# Mutating an antibody Fv against a KTSC domain-containing protein

The target is a bacterial KTSC domain-containing protein: MHLYANSRNSGVISYNIGTDYIVVRFNTGGTYTYSYRKAGIDHVERMKDLAQKGKGLNTYISRFVKDLYD

The starting Fv, with each chain numbered sequentially: VH: QVQLQQSGPRLVRPSQTLSLTCAISGDSVSNLSYYWSWIRQSPSRGLEWLGRTFPPSSDLNDYAVSVKSRITVNPDTSRNQFTLQLNSVTPEDTALYYCARKNISARYYENAFDYWGQGTLVTVSS VL: QSALTQPASVSGSPGQSITISCTGTSSDVRSFDFVSWYQQHPDKAPKVLLYEVSKRASGVSSRFSGSKSGNTASLTISGLQAEDQADYHCSSRGPGSYYVFGGGTKLTVL

Structure prediction before any mutation:
């Protein structure tokens, strides 16, 4: 797991990126996998970019993909 | 019924900015389930994806590497449309330009460019 | 040109079946199901036929079917009809990239 750069100001603590998925750990203790199969390539690739930038990932998840985890 | 209607000039001189508009009916440019995209077609390159906008933020726009330094795609929620601006055009930018809608969630929708504008042939020449 | 390779042209007679290939890589064809197919009549915009390799878009005839094997996706048109004469484009996307299209295939119905 990689530390999310904005973790102290975000609900996201850390993430892990695979080829067709991203795993996100939240400050609430939940860990969720967002995969091509469930969320689609467009969302997953966007989430990878946001995670690596360290900005906007939690907001994106809550608005666009909140129930699209595995 | 979703319909995409394009408008804009058909002739642009080299070094100028190509500007096109895509007006949407039957859906909203602010619909969070879709990306709003520009795709062009030429005999030499076939269909070429140029970029897309995602209305909540311009930070979420994506552009093809080949045009990234020259392209802007902007939503206009008040007119329910989105625009293409391509700066510093050359004759290589002569093409038939399409706007198209693409679903961003694969599970429950057609995962394809499902609605296209009618196309605008733009010629770049002196 | 394009990252997805299609034959430039194919032909068939009314009533026959024909197949159009779309060859890419493991990342945009083999490993994932993101290939789409578009039909384009002269002077018209492309129209989606298939998505996710084999799923038909709403209103598309069951004469159109899709499959893949290895790095090659295929569009099959059975019961060929005169109105099937058009250009056909495949499209896909893989990890770390944006959308690409095949070079297109002109189908002639003889």
């Amino acid at each position: 797991m990689h530390l999310y750069a904005n973790s102290r100001n975000s609900g996201v603590i850390s993430y892990n990126i695979g080829t067709d998925y991203i795993v996100v750990r939240f400050n609430t203790g939940g860990t969720y996998t967002y995969s091509y199969r469930k969320a689609g390539i467009d969302h997953v690739e966007r989430m990878k970019d946001l995670a690596q930038k360290g900005k906007g990932l939690n907001t994106y998840i809550s608005r666009f993909v909140k129930d699209l985890y595995d | 019924q979703v319909q995409l209607q394009q408008s804009g000039p058909r002739l642009v001189r080299p070094s100028q900015t190509l500007s096109l508009t895509c007006a949407i009916s039957g859906d909203s440019v602010s619909n969070l389930s879709y990306y709003w995209s520009w795709i062009r077609q030429s005999p030499s390159r076939g269909l070429e994806w140029l970029g897309r906008t995602f209305p909540p933020s311009s930070d979420l726009n994506d552009y093809a590497v080949s045009v990234k330094s020259r392209i802007t795609v902007n939503p206009d929620t008040s007119r329910n449309q989105f625009t293409l601006q391509l700066n510093s055009v050359t004759p290589e930018d002569t093409a038939l330009y399409y706007c198209a809608r693409k679903n961003i969630s694969a599970r429950y929708y057609e995962n394809a460019f499902d609605y296209w504008g009618q196309g605008t042939l733009v010629t770049v020449s002196s | 040109q394009s990252a997805l390779t299609q034959p430039a042209s194919v032909s068939g007679s009314p009533g026959q079946s024909i197949t159009i290939s779309c060859t890419g890589t493991s990342s945009d064809v083999r490993s994932f199901d993101f290939v789409s197919w578009y039909q384009q009549h002269p002077d018209k915009a492309p129209k989606v036929l298939l998505y996710e390799v084999s799923k038909r878009a709403s209103g598309v005839s069951s004469r159109f079917s899709g499959s893949k094997s290895g790095n090659t996706a295929s569009l099959t048109i059975s019961g060929l009809q005169a109105e099937d004469q058009a250009d056909y484009h495949c499209s896909s996307r893989g990890p770390g990239s944006y959308y690409v299209f095949g070079g297109g295939t002109k189908l002639t119905v003889l």

All structures and outcomes here are computed predictions, with no binding measurements behind them.

## Round 1: light-chain Phe32 to Arg and Pro95 to Met

What happens when two light-chain rings give way to long, flexible side chains?

Prediction: The variant scores far below the starting design, which remains the running best. Light-chain Phe32 originally rests against target Asp20 and Tyr36, and light-chain Pro95 against target Thr19 and Tyr36. The variant cannot be placed reliably, so disrupted packing around target Tyr36 is only a plausible explanation.

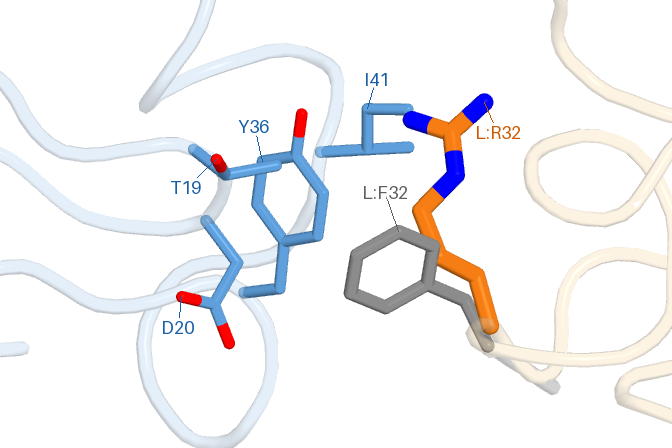
Light-chain Phe32 to Arg, overlaid on the earlier pose, with the old side chain gray, the new one orange and target Thr19, Asp20, Tyr36 and Ile41 blue. Each close-up shows one of several predicted models, with close polar atoms joined by dashes; the description keeps to bonds found in a majority of the models.

## Round 2: heavy-chain Ile104 to Ala, light-chain Phe34 to Val

How does the design fare with two smaller hydrophobic residues?

Prediction: The pair is predicted to be severely damaging. Heavy-chain Ile104 lies against target Asp42 and His43, while light-chain Phe34 covers target Tyr36 and Ile41. Shorter side chains may leave gaps there, though no dependable pose emerges to show it.

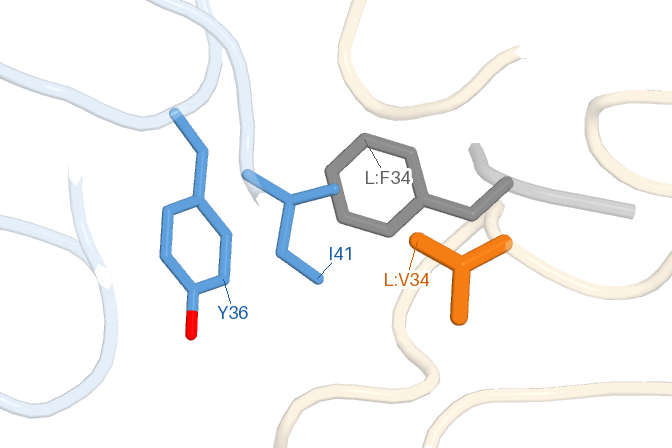
Light-chain Phe34 to Val, with target Tyr36 and Ile41.

## Round 3: heavy-chain Leu60 to Gln and Tyr108 to Gln

What does glutamine do at these two heavy-chain positions?

Prediction: The modelled interface improves, and this becomes the running best. Heavy-chain Gln60 keeps leucine's backbone hydrogen bond with target Arg46 but loses its packing there. Neither residue at heavy-chain 108 steadily contacts the target. Elsewhere, heavy-chain Phe54 gains contact with target Tyr60, and heavy-chain Ile104 gains a backbone hydrogen bond with target His43. The benefit may be indirect and cannot be assigned to either mutation.

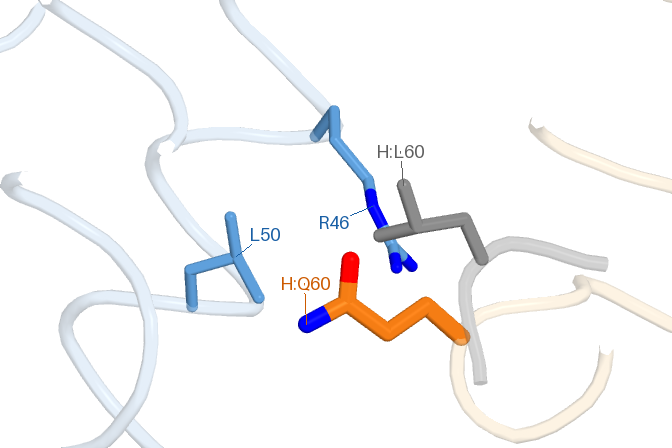
Heavy-chain Leu60 to Gln, with target Arg46 and Leu50.

## Round 4: heavy-chain Gln60 to Leu, light-chain Ser97 to Phe

What follows when leucine returns and CDR-L3 gains an aromatic ring?

Prediction: Predicted affinity is higher, and both mutations are carried forward. Light-chain Ser97 has no steady contact, whereas phenylalanine lies across target Glu45, Arg46 and Asp49. The carbon stems of these charged helix residues probably offer the ring a packing surface. Heavy-chain Leu60 trades glutamine's backbone hydrogen bond for packing against target Arg46 and Tyr60. Either mutation may contribute, and the gain comes despite losing the salt bridge from heavy-chain Lys102 to target Asp42.

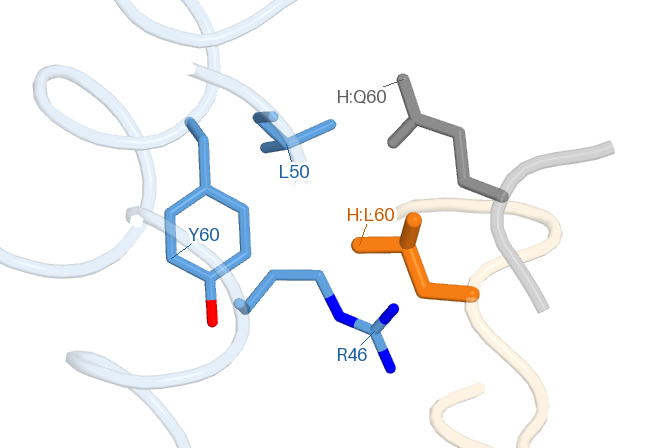
Heavy-chain Gln60 to Leu, with target Arg46, Leu50 and Tyr60.

## Round 5: heavy-chain Ser57 to Gly, light-chain Arg30 to Val

Does it matter when two residues without steady target contacts change?

Prediction: The variant scores below the running best. Light-chain Val30 now meets target Ile41 and Glu45, and heavy-chain Gly57 grazes target Arg63. However, light-chain Phe32 loses its contact with target Tyr36, which may outweigh those additions.

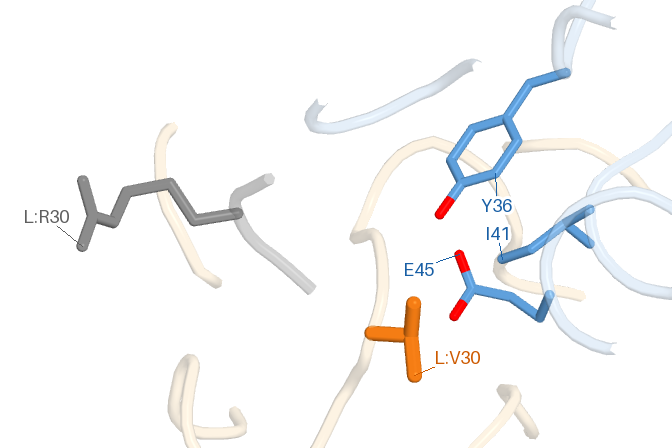
Light-chain Arg30 to Val, with the old binder overlaid on the new pose beside target Tyr36, Ile41 and Glu45.

## Round 6: heavy-chain Ile104 to Arg, light-chain Arg93 to Lys

What comes of adding one positive residue and exchanging another?

Prediction: Predicted affinity is much lower. In the running best, light-chain Arg93 leans on target Ile41 and forms a salt bridge with target Asp42, while heavy-chain Ile104 contacts target His43. The variant has no trustworthy pose. Lysine may lack the reach and hydrogen-bonding geometry of arginine, or the new arginine may fit poorly.

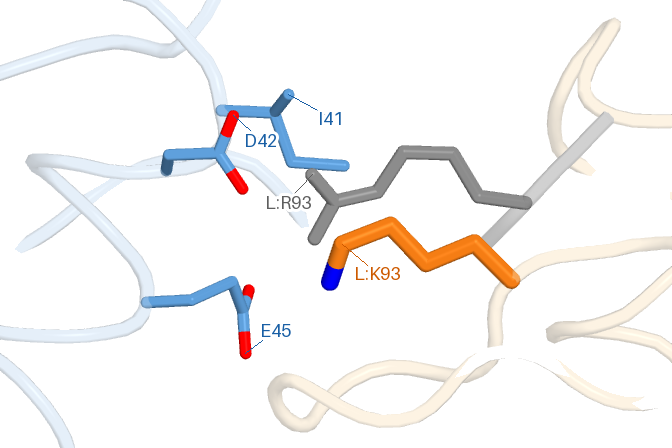
Light-chain Arg93 to Lys, with target Ile41, Asp42 and Glu45.

## Round 7: heavy-chain Ser57 to Asp, light-chain Arg93 to Ser

How does the interface respond when both mutations make the binder more negative?

Prediction: The modelled interface deteriorates sharply. Light-chain Ser93 only brushes target Ile41 and cannot make arginine's salt bridge with target Asp42, a likely cause of the drop. Heavy-chain Lys102 regains its own bridge to that aspartate without rescuing the design. Heavy-chain Asp57, like the serine before it, finds no steady partner.

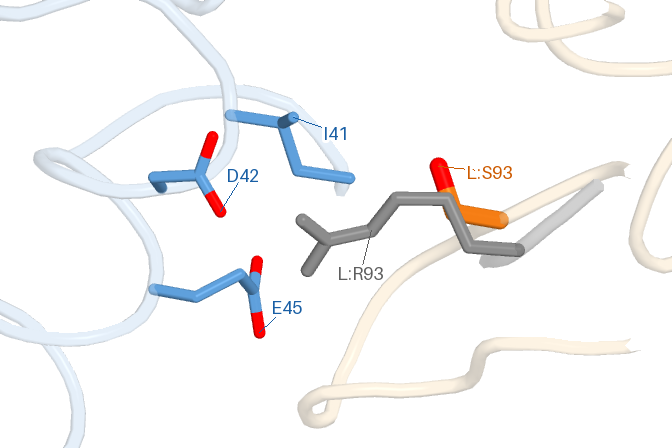
Light-chain Arg93 to Ser, with target Ile41, Asp42 and Glu45.

## Round 8: heavy-chain Tyr35 to His, light-chain Phe32 to Trp

What is the effect of exchanging two aromatic residues for others?

Prediction: The exchange is predicted to be damaging. Heavy-chain His35 keeps tyrosine's contact with target Asp42, and light-chain Trp32 adds target Asp20 to the existing contacts with Thr19 and Tyr36. Heavy-chain Ile104 loses its packing against target His43, but the contacts offer no clear explanation.

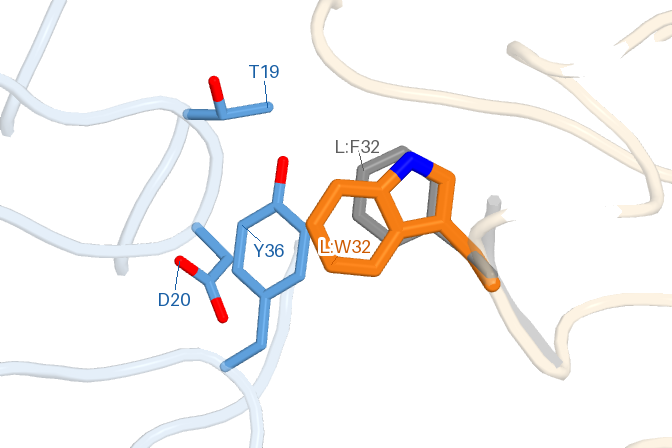
Light-chain Phe32 to Trp, with target Thr19, Asp20 and Tyr36.

## Round 9: light-chain Gly96 to Arg and Phe97 to Met

What if two neighbouring CDR-L3 positions both take long side chains?

Prediction: This design scores far below the running best. Beforehand, light-chain Gly96 makes a backbone hydrogen bond with target Glu45, and light-chain Phe97 spans target Glu45, Arg46 and Asp49. The new arrangement is too uncertain to read. Arginine may restrict a backbone shape that glycine allows, and methionine lacks the ring's flat face.

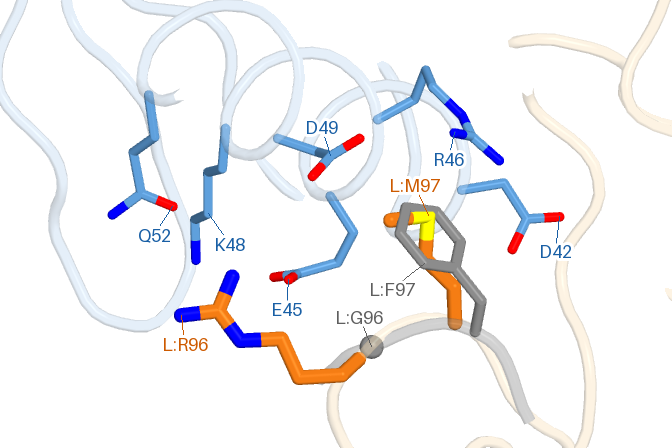
Light-chain Gly96 to Arg and Phe97 to Met, with target residues including Glu45, Arg46 and Asp49.

## Round 10: heavy-chain Tyr35 to Trp, light-chain Phe32 to Met

How does enlarging one ring while removing another turn out?

Prediction: Predicted affinity is far lower. The mutations alter heavy-chain Tyr35, which sits against target Asp42, and light-chain Phe32, which meets target Thr19 and Tyr36. Crowding at the first site or poorer packing at the second is possible, but the model settles on no reliable placement.

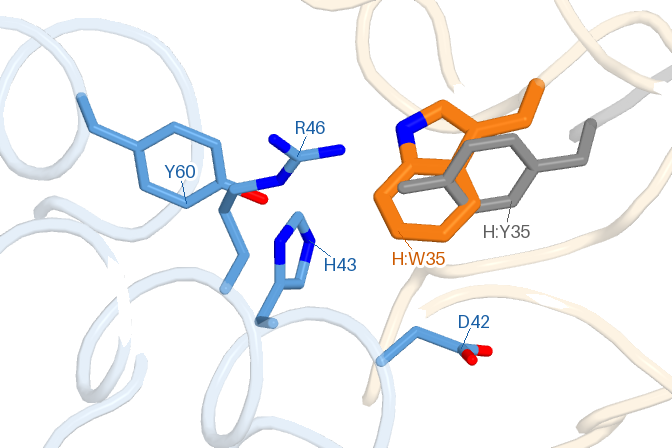
Heavy-chain Tyr35 to Trp, with target Asp42, His43, Arg46 and Tyr60.

## Round 11: light-chain Phe32 to Tyr and Arg93 to Phe

What results from adding a hydroxyl and replacing a charge with a ring?

Prediction: Together they are predicted to be highly damaging. Light-chain residue 32 leaves target Thr19 and Tyr36, and both new rings settle against target Ile41 and Glu45. The salt bridge from light-chain 93 to target Asp42 disappears, and the new packing apparently cannot make up for these losses.

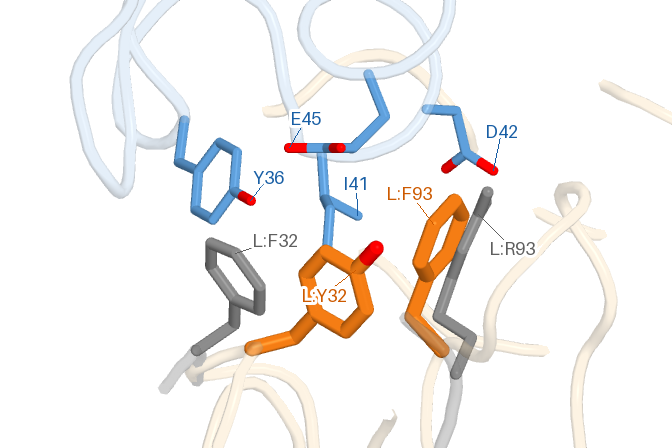
Light-chain Phe32 to Tyr and Arg93 to Phe, with the old binder overlaid on the new pose beside target Tyr36, Ile41, Asp42 and Glu45.

## Round 12: heavy-chain Leu32 to Ile and Ser57 to Gly

How does this glycine fare alongside a change in hydrophobic branching?

Prediction: The variant scores above the running best and replaces it. Heavy-chain Ile32 keeps leucine's contact with target Phe64, which heavy-chain Gly57 now lightly touches. Neighbouring heavy-chain Pro56 gains a backbone hydrogen bond with target Arg63, perhaps because glycine lets the loop adjust. The same glycine accompanies a decline in round 5, so it cannot take the credit alone.

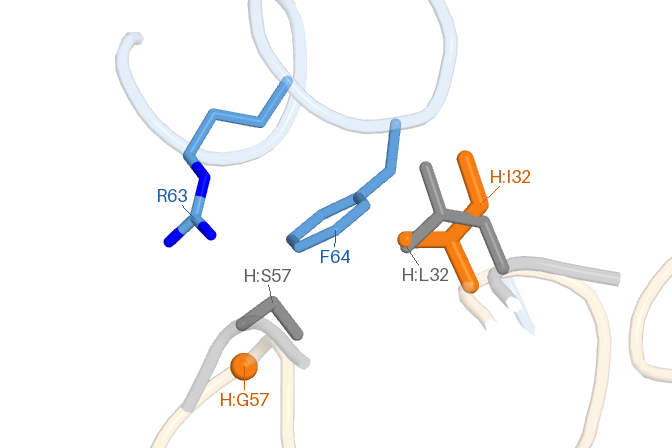
Heavy-chain Leu32 to Ile and Ser57 to Gly, with target Arg63 and Phe64.

## Round 13: heavy-chain Gly57 to Ala, light-chain Tyr99 to Lys

What do an extra methyl group and an extra positive charge bring?

Prediction: The modelled interface deteriorates greatly. Heavy-chain Ala57 contacts target Phe64 more fully than glycine does. Light-chain Tyr99 skims target Asp42, but lysine makes no steady contact despite its complementary charge. An unpaired charge or a stiffer loop could be costly, though the contacts do not explain so large a drop.

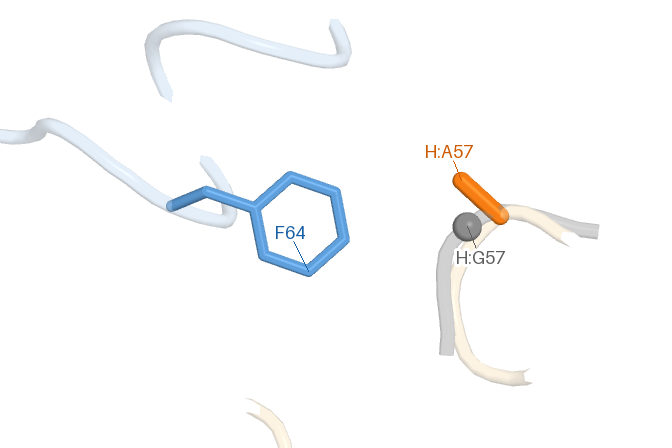
Heavy-chain Gly57 to Ala, with target Phe64.

## Round 14: heavy-chain Arg52 to Lys, light-chain Arg93 to Tyr

What happens when each chain has an arginine replaced?

Prediction: The result scores far below the running best. Both arginines form salt bridges with target Asp42, and neither replacement does. Heavy-chain Lys52 remains near the like charge of target Arg46, while light-chain Tyr93 keeps only the contact with target Ile41. Losing both bridges probably explains much of the decline.

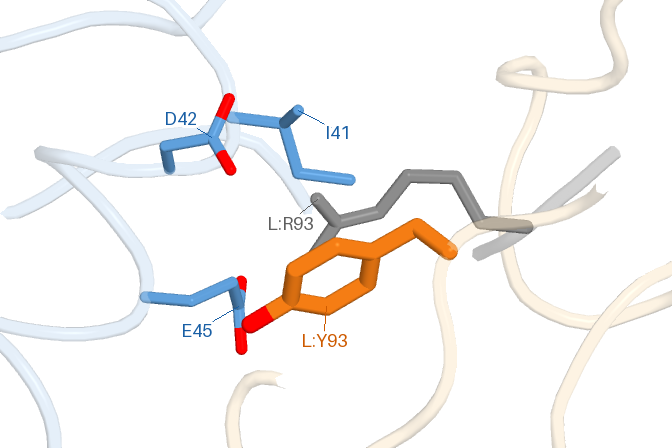
Light-chain Arg93 to Tyr, with target Ile41, Asp42 and Glu45.

## Round 15: heavy-chain Phe54 to Tyr and Ala106 to Ser

Do two added hydroxyl groups change anything?

Prediction: Predicted affinity is lower. The ring at heavy-chain 54 switches from target Phe64 to Tyr60, and heavy-chain Ser106 makes a faint new contact with target Tyr36. Heavy-chain Pro55 takes over from Pro56 against target Phe64, suggesting a less favorable arrangement around that nonpolar ring.

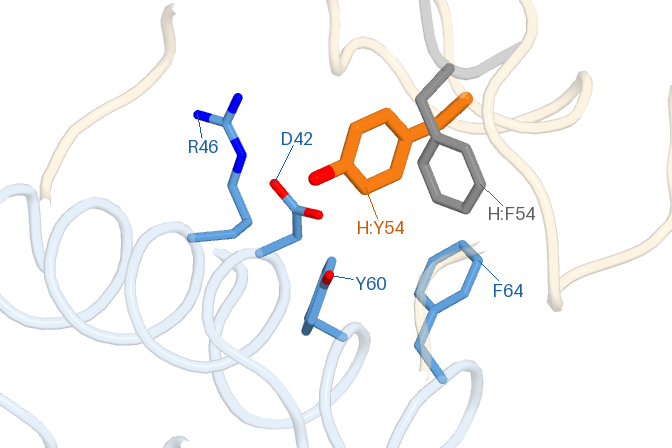
Heavy-chain Phe54 to Tyr, with target Asp42, Arg46, Tyr60 and Phe64.

## Round 16: heavy-chain Gly57 to Tyr, light-chain Arg93 to Tyr

How does the design respond to a new tyrosine in each chain?

Prediction: The combination is predicted to be very damaging. Heavy-chain Tyr57 reaches target Tyr60 and Phe64, covering more than glycine does. Light-chain Tyr93 again retains target Ile41 but gives up the bridge to Asp42, a loss that may outweigh the extra aromatic contact.

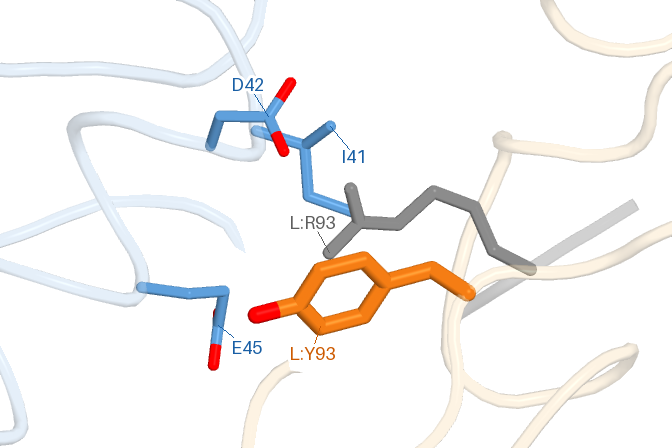
Light-chain Arg93 to Tyr, beside target Ile41, Asp42 and Glu45.

## Round 17: heavy-chain Tyr35 to Trp, light-chain Gly94 to Asp

What comes of pairing a larger ring with a new acidic residue?

Prediction: The modelled interface deteriorates severely. Heavy-chain Trp35 still meets target Asp42, but light-chain Asp94 loses glycine's slight contact with target Ile41. The pose shifts, and light-chain Phe32 parts from target Tyr36. Either the added bulk or a negative charge near an acidic helix could be responsible.

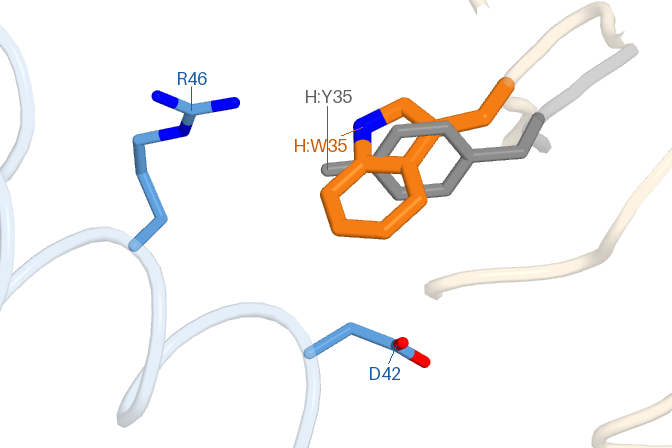
Heavy-chain Tyr35 to Trp, with target Asp42 and Arg46.

## Heavy-chain Leu32 to Ile, Ser57 to Gly and Tyr108 to Gln, with light-chain Ser97 to Phe

Which design comes out best overall?

The round 12 design carries these four mutations, scores far above the start and has a confidently modelled interface. Its sequence is: VH: QVQLQQSGPRLVRPSQTLSLTCAISGDSVSNISYYWSWIRQSPSRGLEWLGRTFPPGSDLNDYAVSVKSRITVNPDTSRNQFTLQLNSVTPEDTALYYCARKNISARQYENAFDYWGQGTLVTVSS VL: QSALTQPASVSGSPGQSITISCTGTSSDVRSFDFVSWYQQHPDKAPKVLLYEVSKRASGVSSRFSGSKSGNTASLTISGLQAEDQADYHCSSRGPGFYYVFGGGTKLTVL

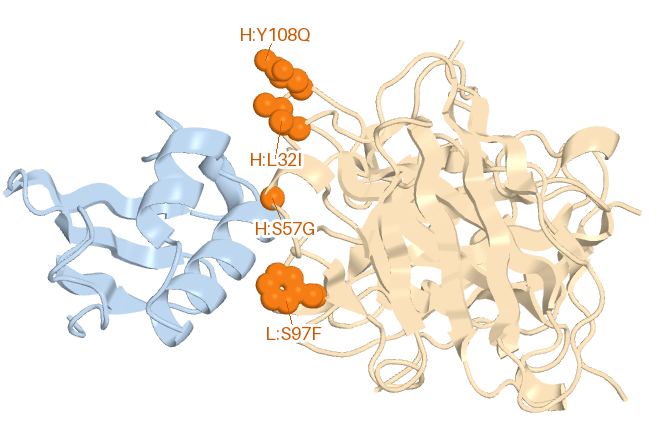
The whole final complex, with the target pale blue, the binder pale orange and side chains that differ from the start as orange spheres.

What does this target want from a binder?

The predictions favor arginines at light-chain 93 and heavy-chain 52, both bridging to target Asp42, with heavy-chain Tyr35 against the same residue. Every variant replacing light-chain Arg93, whether with Lys, Ser, Phe or Tyr, scores far lower. Mutations always come in pairs here, so even this preference is an inference.

Around that charged centre, the predictions favor hydrophobic packing. Light-chain Phe32 and Phe34 cover target Tyr36, light-chain Phe97 spans target Glu45, Arg46 and Asp49, and heavy-chain Ile104 meets target His43. Heavy-chain Ile32, Phe54 and Pro56 gather around target Phe64, while heavy-chain Leu60 lies against target Arg46 and Tyr60. The favored design also keeps a salt bridge from heavy-chain Asp62 to target Arg46, plus backbone hydrogen bonds from light-chain Gly96 to target Glu45 and heavy-chain Pro56 to target Arg63.

The predictions argue against shrinking light-chain Phe34 and heavy-chain Ile104 together, replacing light-chain Phe32 or heavy-chain Tyr35, and adding the charges tried at light-chain 94, 96 and 99. New contacts elsewhere do not compensate in any variant that gives up an arginine bridge to target Asp42.